A binder for this site on the NodB homology domain-containing protein from Chitinophaga faces a mixed surface. Leucine, isoleucine and valine side chains on neighbouring helices sit among acids, lysines and glutamines, and the problem is to cover the greasy part without stranding polar groups away from water.

The target sequence: MNTPRILISIDLEELKLSANNNNGQEMSLEERQQISLDGLGKTITLLDKYQVRATFFITASWAQAYPEVVRQLALKHEVASHGALDKEVLEQIIGDRLYGCRMGASIKPDYSSLRAAGYLYHSGGQQVRPMTIEGDCYEIYAESVRPLWITKLFLGRQPVISLHFRSWELSVHPISRATGPRLADRLDSVLGYLQRKGQFIPHIEWLQEQLTD

The starting design, a 66-residue minibinder: MSDEELRRSFIDGFRARANSGNRDALLIIVYLAQIKAFRKSSLFRSASEEEKREVLEAYDKIKAKL

Structure prediction before any mutation:
């Protein structure tokens, strides 16, 4: 195995209600979607800087609020579903099929149900292996973006590196400062290192490589 | 961060994006969507007339890149 494969994924979703209630006030759905839209600008800027082709796991409701943005994302990146039930809504918006699903962090996937719904893979597990076969469906691991020195130490020799983050984590909105004060700086250093190390590839294209000998 | 500080942060961001040389279609469409969403917010409704002008000018500059 000569060229490492680097899988970058982004959740494009509404900010969770529990994270958005600092003052006892509830944010509207539109506000929670806008925070992710704000973070998306910085996300795209970082991806473009390092010529990253990525995978976006998008909620149907977010895509229905910003369908033209999602269509444009699909021209450059893989679009996949955040949530199991909305595959067809997203496919209608992008005018193409999608194959991937990411469930909420505390939800154990029902892989046979995902396969029956037409998903080929799920990605949200925190496994060391690059993927596992769960009956009729594939589980592609993903882990959080760590500081560069940790990335070099633990991932520097891996043939497959899979990292994820949430679009809203890059917003200027103060409620989204939770993942450390400098996620943007961390991404800049980590993506720069990974660009020199291997090839950025969307989840579905990487999976297709694994399925074709 | 006060509402006034947050509003200024968004507007300064829009102006920086309007003044950038980047003409990537995806990014431009994202920026236009960001400004459209902001114009519907309470932060924009409570903005001064000068702040509102800054937002509209940024929108026009970004749209002109298409």
């Amino acid at each position: 195995m000569n060229t490492p494969r680097i899988l970058i994924s982004i959740d494009l979703e509404e900010l969770k209600l529990s994270a958005n209630n600092n003052n006892g006030q509830e944010m509207s759905l539109e506000e929670r979607q806008q925070i992710s839209l704000d973070g998306l600008g910085k996300t795209i800027t970082l991806l473009d800087k390092y010529q990253v082709r990525a995978t976006f796991f998008i909620t149907a409701s977010w895509a229905q609020a910003y369908p033209e943005v999602v269509r444009q994302l699909a021209l450059k990146h893989e679009v996949a579903s955040h949530g199991a039930l909305d595959k067809e809504v997203l496919e209608q918006i992008i005018g193409d099929r999608l194959y991937g699903c990411r469930m909420g962090a505390s939800i154990k996937p029902d892989y046979s149900s995902l396969r029956a719904a037409g998903y080929l893979y799920h990605s949200g597990g925190q496994q060391v292996r690059p993927m596992t076969i769960e009956g009729d469906c594939y589980e592609i691991y993903a882990e959080s973006v760590r500081p560069l020195w940790i990335t070099k130490l633990f991932l520097g020799r891996q043939p497959v590196i899979s990292l994820h983050f949430r679009s809203w984590e890059l917003s200027v909105h103060p409620i989204s400062r939770a993942t450390g004060p400098r996620l943007a700086d961390r991404l800049d250093s980590v993506l720069g290192y990974l660009q020199r190390k291997g090839q950025f590839i969307p989840h579905i294209e990487w999976l297709q490589e694994q399925l074709t000998d | 961060m006060s509402d006034e500080e947050l509003r200024r942060s968004f507007i300064d961001g829009f102006r920086a994006r309007a003044n950038s040389g980047n003409r990537d279609a995806l990014l431009i469409i994202v920026y236009l969507a960001q400004i459209k969403a902001f114009r519907k917010s309470s932060l924009f409704r409570s903005a001064s007339e000068e702040e509102k002008r800054e937002v509209l000018e940024a929108y026009d500059k970004i749209k002109a890149k298409l």

Every structure and every effect on binding here is computed, not measured. Each step mutates the working design, meaning the best binder so far, and is judged against it.

## Step 1: Ile29Phe and Tyr31Phe

The Ile29Phe, Tyr31Phe variant is predicted to be a weaker binder than the working design. On the binder's second helix, Ile29 rests against target Glu68, Val69 and Gln72, whereas phenylalanine misses Val69. Binder Tyr31 only grazes target Gly41 and Thr45, and its replacement finds no lasting contact. Either mutation could be responsible, and neither is kept.

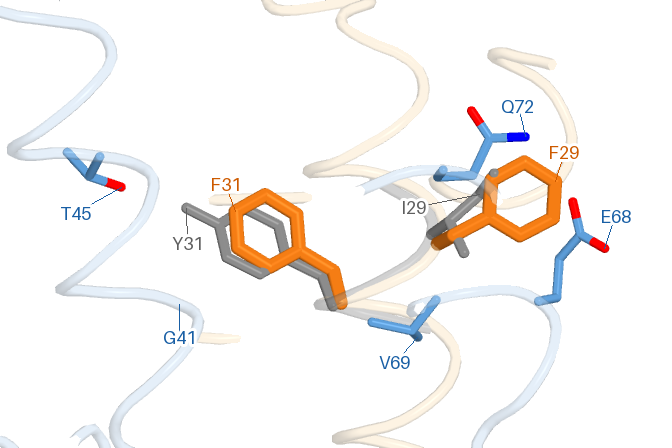
Ile29Phe and Tyr31Phe, with old side chains gray, new ones orange, and target Gly41, Thr45, Glu68, Val69 and Gln72 blue. In every panel, a dashed line is a polar contact in that particular model; only those that persist from model to model count as bonds in the text.

## Step 2: Leu26Ile and Ala37Asn

Carrying Leu26Ile and Ala37Asn, both in the second helix, the binder is expected to be far weaker. Isoleucine keeps leucine's target partners, Ile44, Gln72 and Leu73, and adds Lys76. Asparagine stays against target Gln34 and gains a hydrogen bond to Tyr66. Elsewhere, though, binder Ala33 leaves target Leu37 and binder Phe10 leaves target Val172, so the new contacts may come at the expense of the overall fit. The pair is dropped.

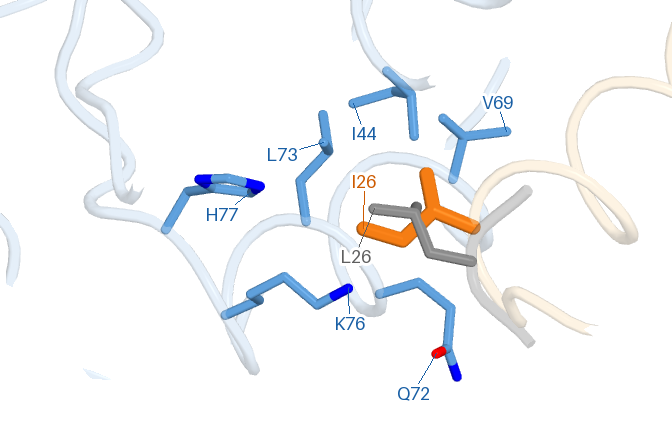
Leu26Ile beside target Ile44, Gln72, Leu73 and Lys76.

## Step 3: Ala33Gly

One would expect the Ala33Gly variant to bind much more weakly than the working design. The alanine's methyl group sits against target Leu37, and without it the binder cannot be placed reliably. Glycine both removes that contact and tends to loosen a helix, either of which could explain the loss. Alanine stays.

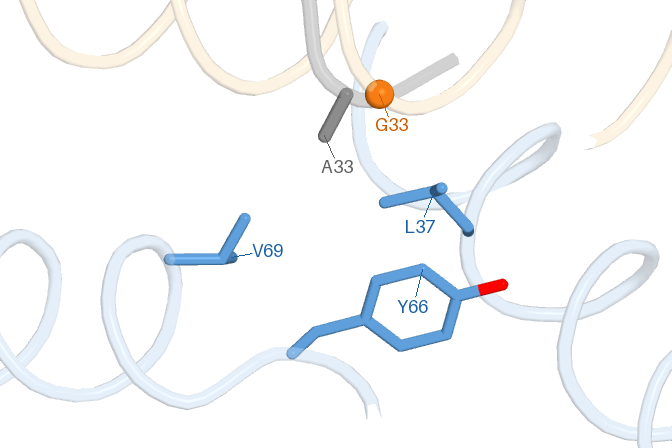
Ala33Gly with target Leu37, Tyr66 and Val69.

## Step 4: Val30Ile

According to the prediction, Val30Ile likely has little effect on binding. Binder Val30, in the second helix, touches target Leu40, and isoleucine reaches Ile44 as well, while contacts with target Val172 and Pro174 slip away. The extra carbon seems tolerated but unrewarded, so valine remains.

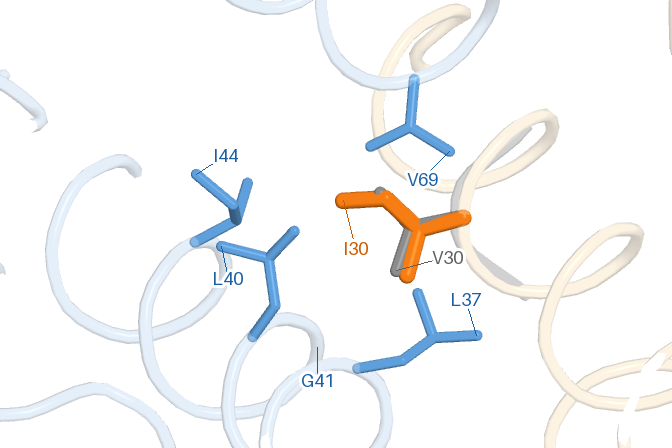
Val30Ile among target Leu37, Leu40, Gly41 and Ile44.

## Step 5: Asp24Thr and Leu26Gln

The Asp24Thr, Leu26Gln variant is modelled as a far weaker binder, with no dependable position on the target. Binder Asp24, in the loop before the second helix, forms a salt bridge with target Lys76 that threonine cannot make. Glutamine, meanwhile, puts a polar amide where leucine met target Ile44 and Leu73. Both may contribute, and both are discarded.

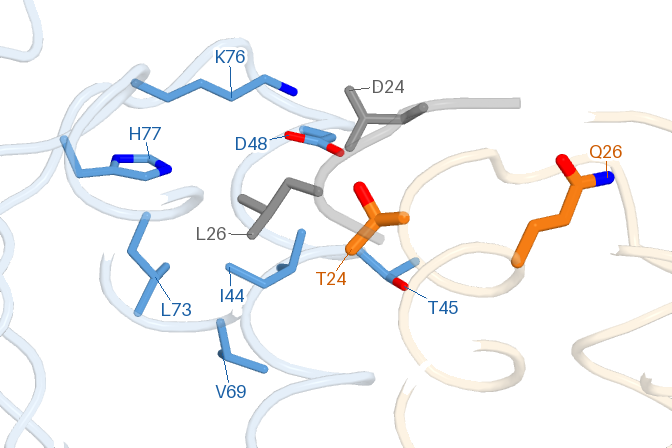
Asp24Thr and Leu26Gln, laid onto the earlier design's pose, near target Ile44, Asp48, Leu73 and Lys76.

## Step 6: Leu26Asn

With Leu26Asn alone, the binder is predicted to be far weaker. Asparagine touches target Gln72 and Lys76 but gives up Ile44 and Leu73. This single mutation suggests that the position needs a hydrocarbon side chain to cover those nonpolar residues. Leucine is retained.

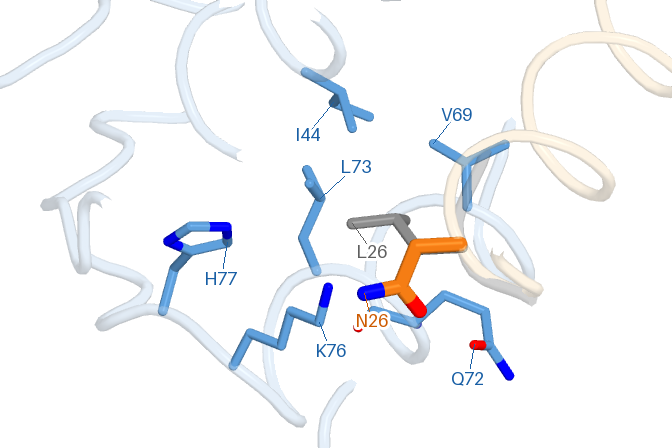
Leu26Asn with target Ile44, Gln72, Leu73 and Lys76.

## Step 7: Leu6Gln and Ser41Arg

One would expect the Leu6Gln, Ser41Arg variant to bind about as tightly as the working design. In the binder's first helix, Leu6 lies against target His173 and Pro174, which glutamine lets go. In the loop after the second helix, arginine settles against target Gln34, which serine only brushed. A loss and a gain may cancel, or neither may matter much. The pair is not carried forward.

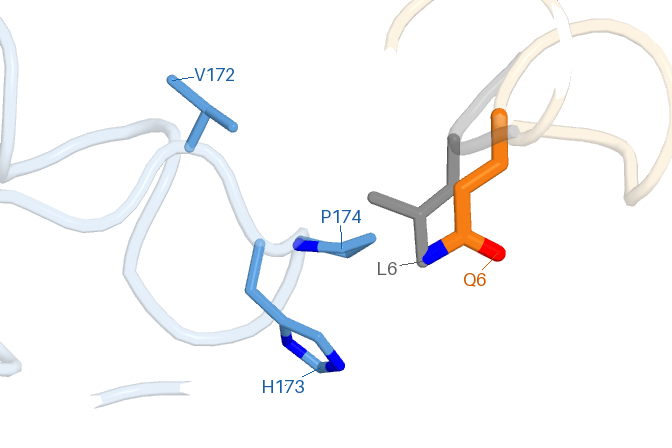
Leu6Gln beside target Val172, His173 and Pro174.

## Step 8: Leu27Ile and Tyr31Arg

By the computed result, Leu27Ile with Tyr31Arg likely diminishes binding. Binder Leu27 spans target Gly41 and Ile44, but isoleucine meets only Ile44. Arginine makes no stable contact in place of tyrosine's glancing ones. Leucine's shape may suit the flat spot over the glycine, although the two mutations cannot be separated here. Both are set aside.

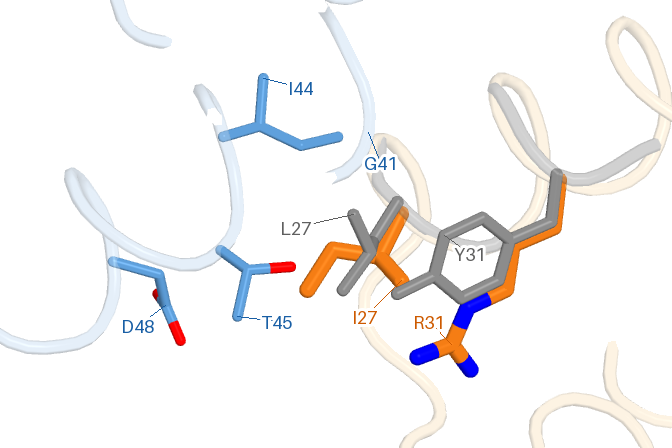
Leu27Ile and Tyr31Arg near target Gly41, Ile44, Thr45 and Asp48.

## Step 9: Ala33Phe

The Ala33Phe variant is predicted to be a much weaker binder. The ring lies against target Tyr66, Glu68 and Val69 instead of Leu37, the binder shifts, and its Ile29 loses target Val69. Together with the glycine result, this suggests a snug space suited to a methyl group. Alanine again stays.

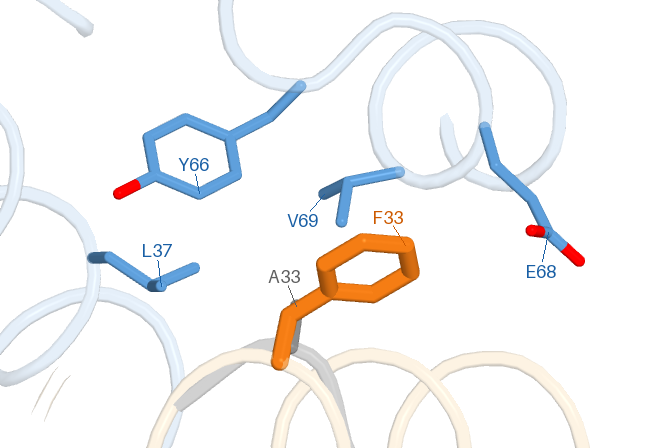
Ala33Phe among target Leu37, Tyr66, Glu68 and Val69.

## Step 10: Val30Met

Carrying Val30Met, the binder is expected to hold the target far more weakly. Methionine extends beyond target Leu40 to Gly41 and Ile44, but binder Leu27 loses target Gly41 and binder Ala33 loses target Leu37. The longer chain plausibly crowds its neighbours in a way that isoleucine does not. It is rejected.

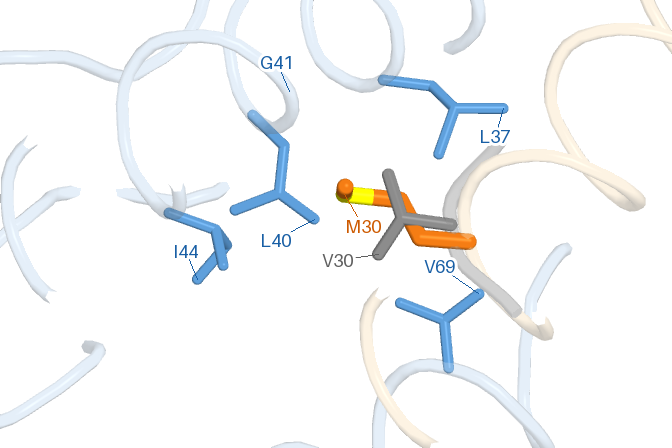
Val30Met with target Leu37, Leu40, Gly41 and Ile44.

## Step 11: Asp24Gln and Val30Ile

One would expect the Asp24Gln, Val30Ile variant to bind roughly as well as the working design. Isoleucine again adds target Ile44. Glutamine gives up the salt bridge to target Lys76, but also removes a negative charge close to target Asp48. Attraction and repulsion may therefore nearly balance at this loop position. The working design is unchanged.

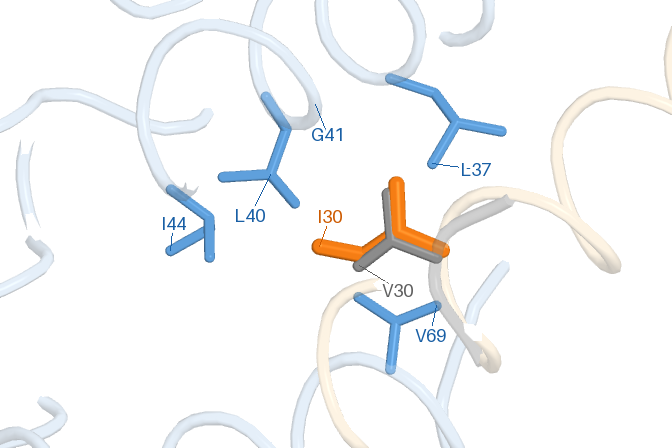
Val30Ile beside target Leu40, Ile44 and Val69.

## Step 12: Phe10Tyr

From what the model says, Phe10Tyr likely enhances binding. Either ring, projecting from the first helix, lies against target Asp38 and Val172, and binder Leu27 loses its touch on target Gly41, so the contacts do not explain the gain. A hydroxyl may simply suit the polar surroundings of the aspartate. Phe10Tyr joins the working design.

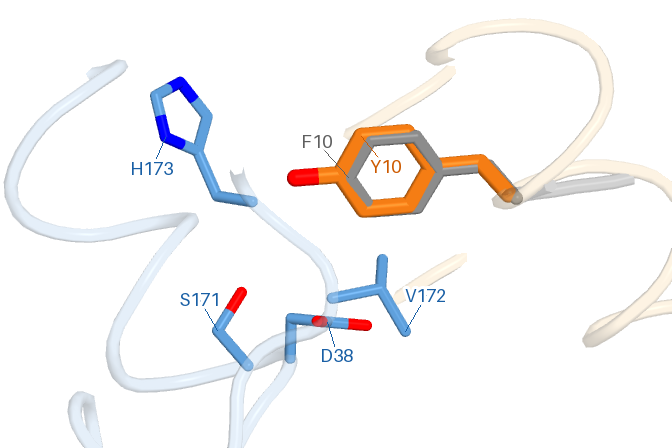
Phe10Tyr with target Asp38, Ser171, Val172 and His173.

## Step 13: Ala37Val

The Ala37Val variant is computed to be far weaker than the new working design. Valine keeps alanine's contact with target Gln34 and adds Tyr66, but binder Met1, Leu6 and Tyr10 lose target Pro174, His173 and Asp38, respectively. In this setting, the added bulk may lever the first helix away. The variant is dropped.

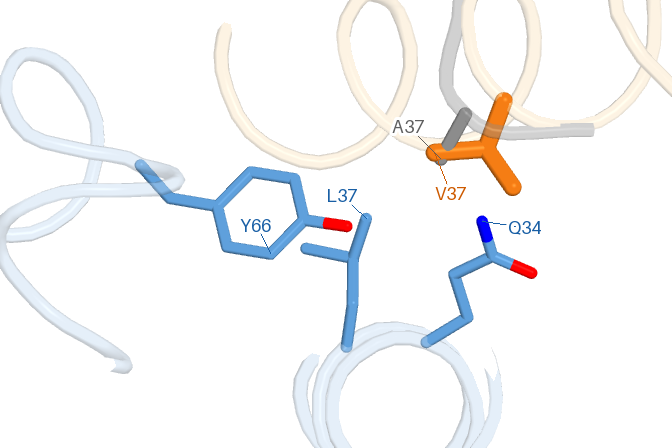
Ala37Val near target Gln34, Leu37 and Tyr66.

## Step 14: Leu6Phe and Leu26Ile

With Leu6Phe and Leu26Ile, the binder is predicted to be weaker. Phenylalanine adds target Val172 to His173 and Pro174, isoleucine again adds target Lys76, and binder Tyr10 gains a hydrogen bond to target Asp38. Only binder Met1 loses its contact, so the decline has no clear structural explanation. Leu26Ile has now appeared in two unfavorable pairs, which makes it a suspect without proving the case. Neither mutation is kept.

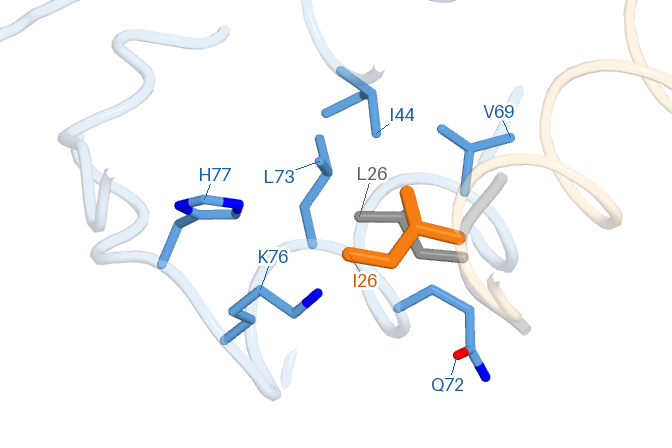
Leu26Ile among target Ile44, Gln72, Leu73 and Lys76.

## Step 15: Gly13Ser

One would expect the Gly13Ser variant to bind more weakly than the working design. Neither residue at this first-helix position touches the target consistently, so the contacts offer no reason. Glycine remains.

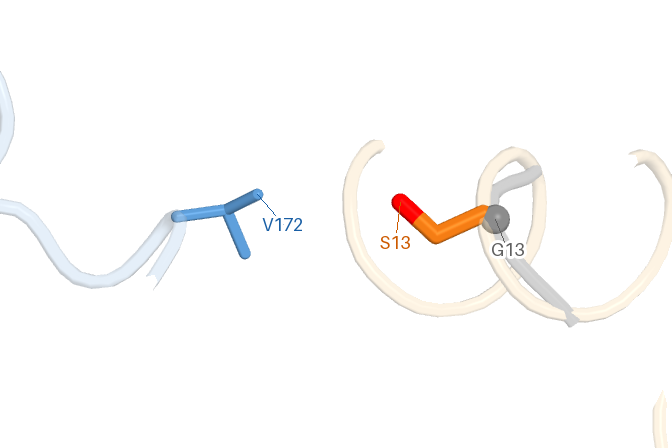
Gly13Ser with target Val172.

## Step 16: Gln34Met and Ala37Val

By the model's account, Gln34Met with Ala37Val likely strengthens binding. The binder's Gln34, in the second helix, lies against target Leu37 and Asp38 and hydrogen bonds to their backbone. Methionine keeps the packing without those bonds. Valine now meets target Glu30, Gln33 and Gln34, with no Tyr66 contact. Binder Tyr10 also reaches target Gln34, binder Leu27 regains target Gly41, and binder Val30 adds target Val69.

Since Ala37Val alone fares so badly, methionine evidently changes the result, perhaps by letting the helix settle where valine fits. Methionine is untested alone, so valine's share is unknown. Both are kept.

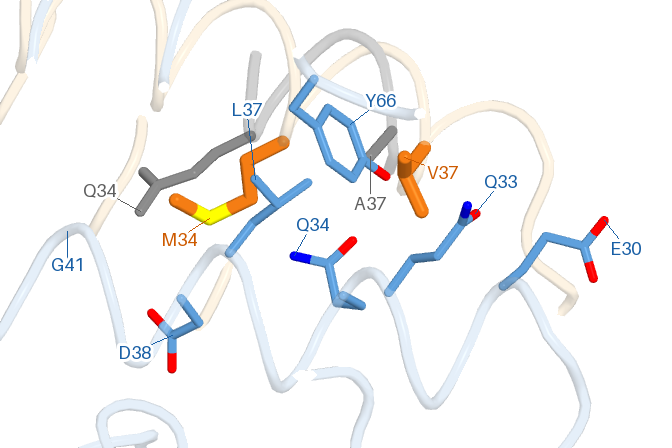
Gln34Met and Ala37Val with target Glu30, Gln33, Gln34, Leu37 and Asp38.

## What this target wants

The best design carries Phe10Tyr, Gln34Met and Ala37Val. It is predicted to bind far better than the starting design, with a confidently modelled interface.

Its sequence: MSDEELRRSYIDGFRARANSGNRDALLIIVYLAMIKVFRKSSLFRSASEEEKREVLEAYDKIKAKL

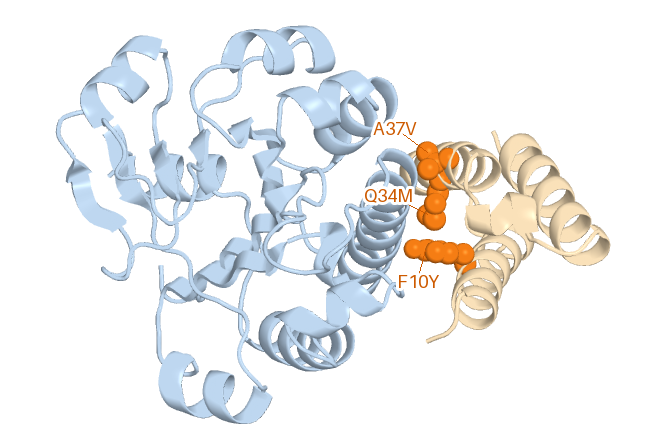
The final complex, with the target pale blue, the binder pale orange, and Phe10Tyr, Gln34Met and Ala37Val as orange spheres.

The predictions favor a closely fitted nonpolar face on the binder's second helix. Leu26 covers target Ile44 and Leu73, valine or isoleucine at binder position 30 meets target Leu40, and Ala33 sits against target Leu37. Binder Leu27 and Ile29 flank them and seem worth keeping, though their replacements are tested only in pairs. Farther along, the favored choice is binder Met34 and Val37 together.

At the polar rim, the predictions prefer tyrosine at binder position 10, beside target Asp38, and accept aspartate or glutamine at binder position 24. They disfavor a binder with a polar residue at 26, methionine at 30, glycine or a large ring at 33, serine at 13, or valine at 37 while 34 is still glutamine. Extra contacts alone are a poor guide here, because a larger side chain can gain partners while costing its neighbours theirs.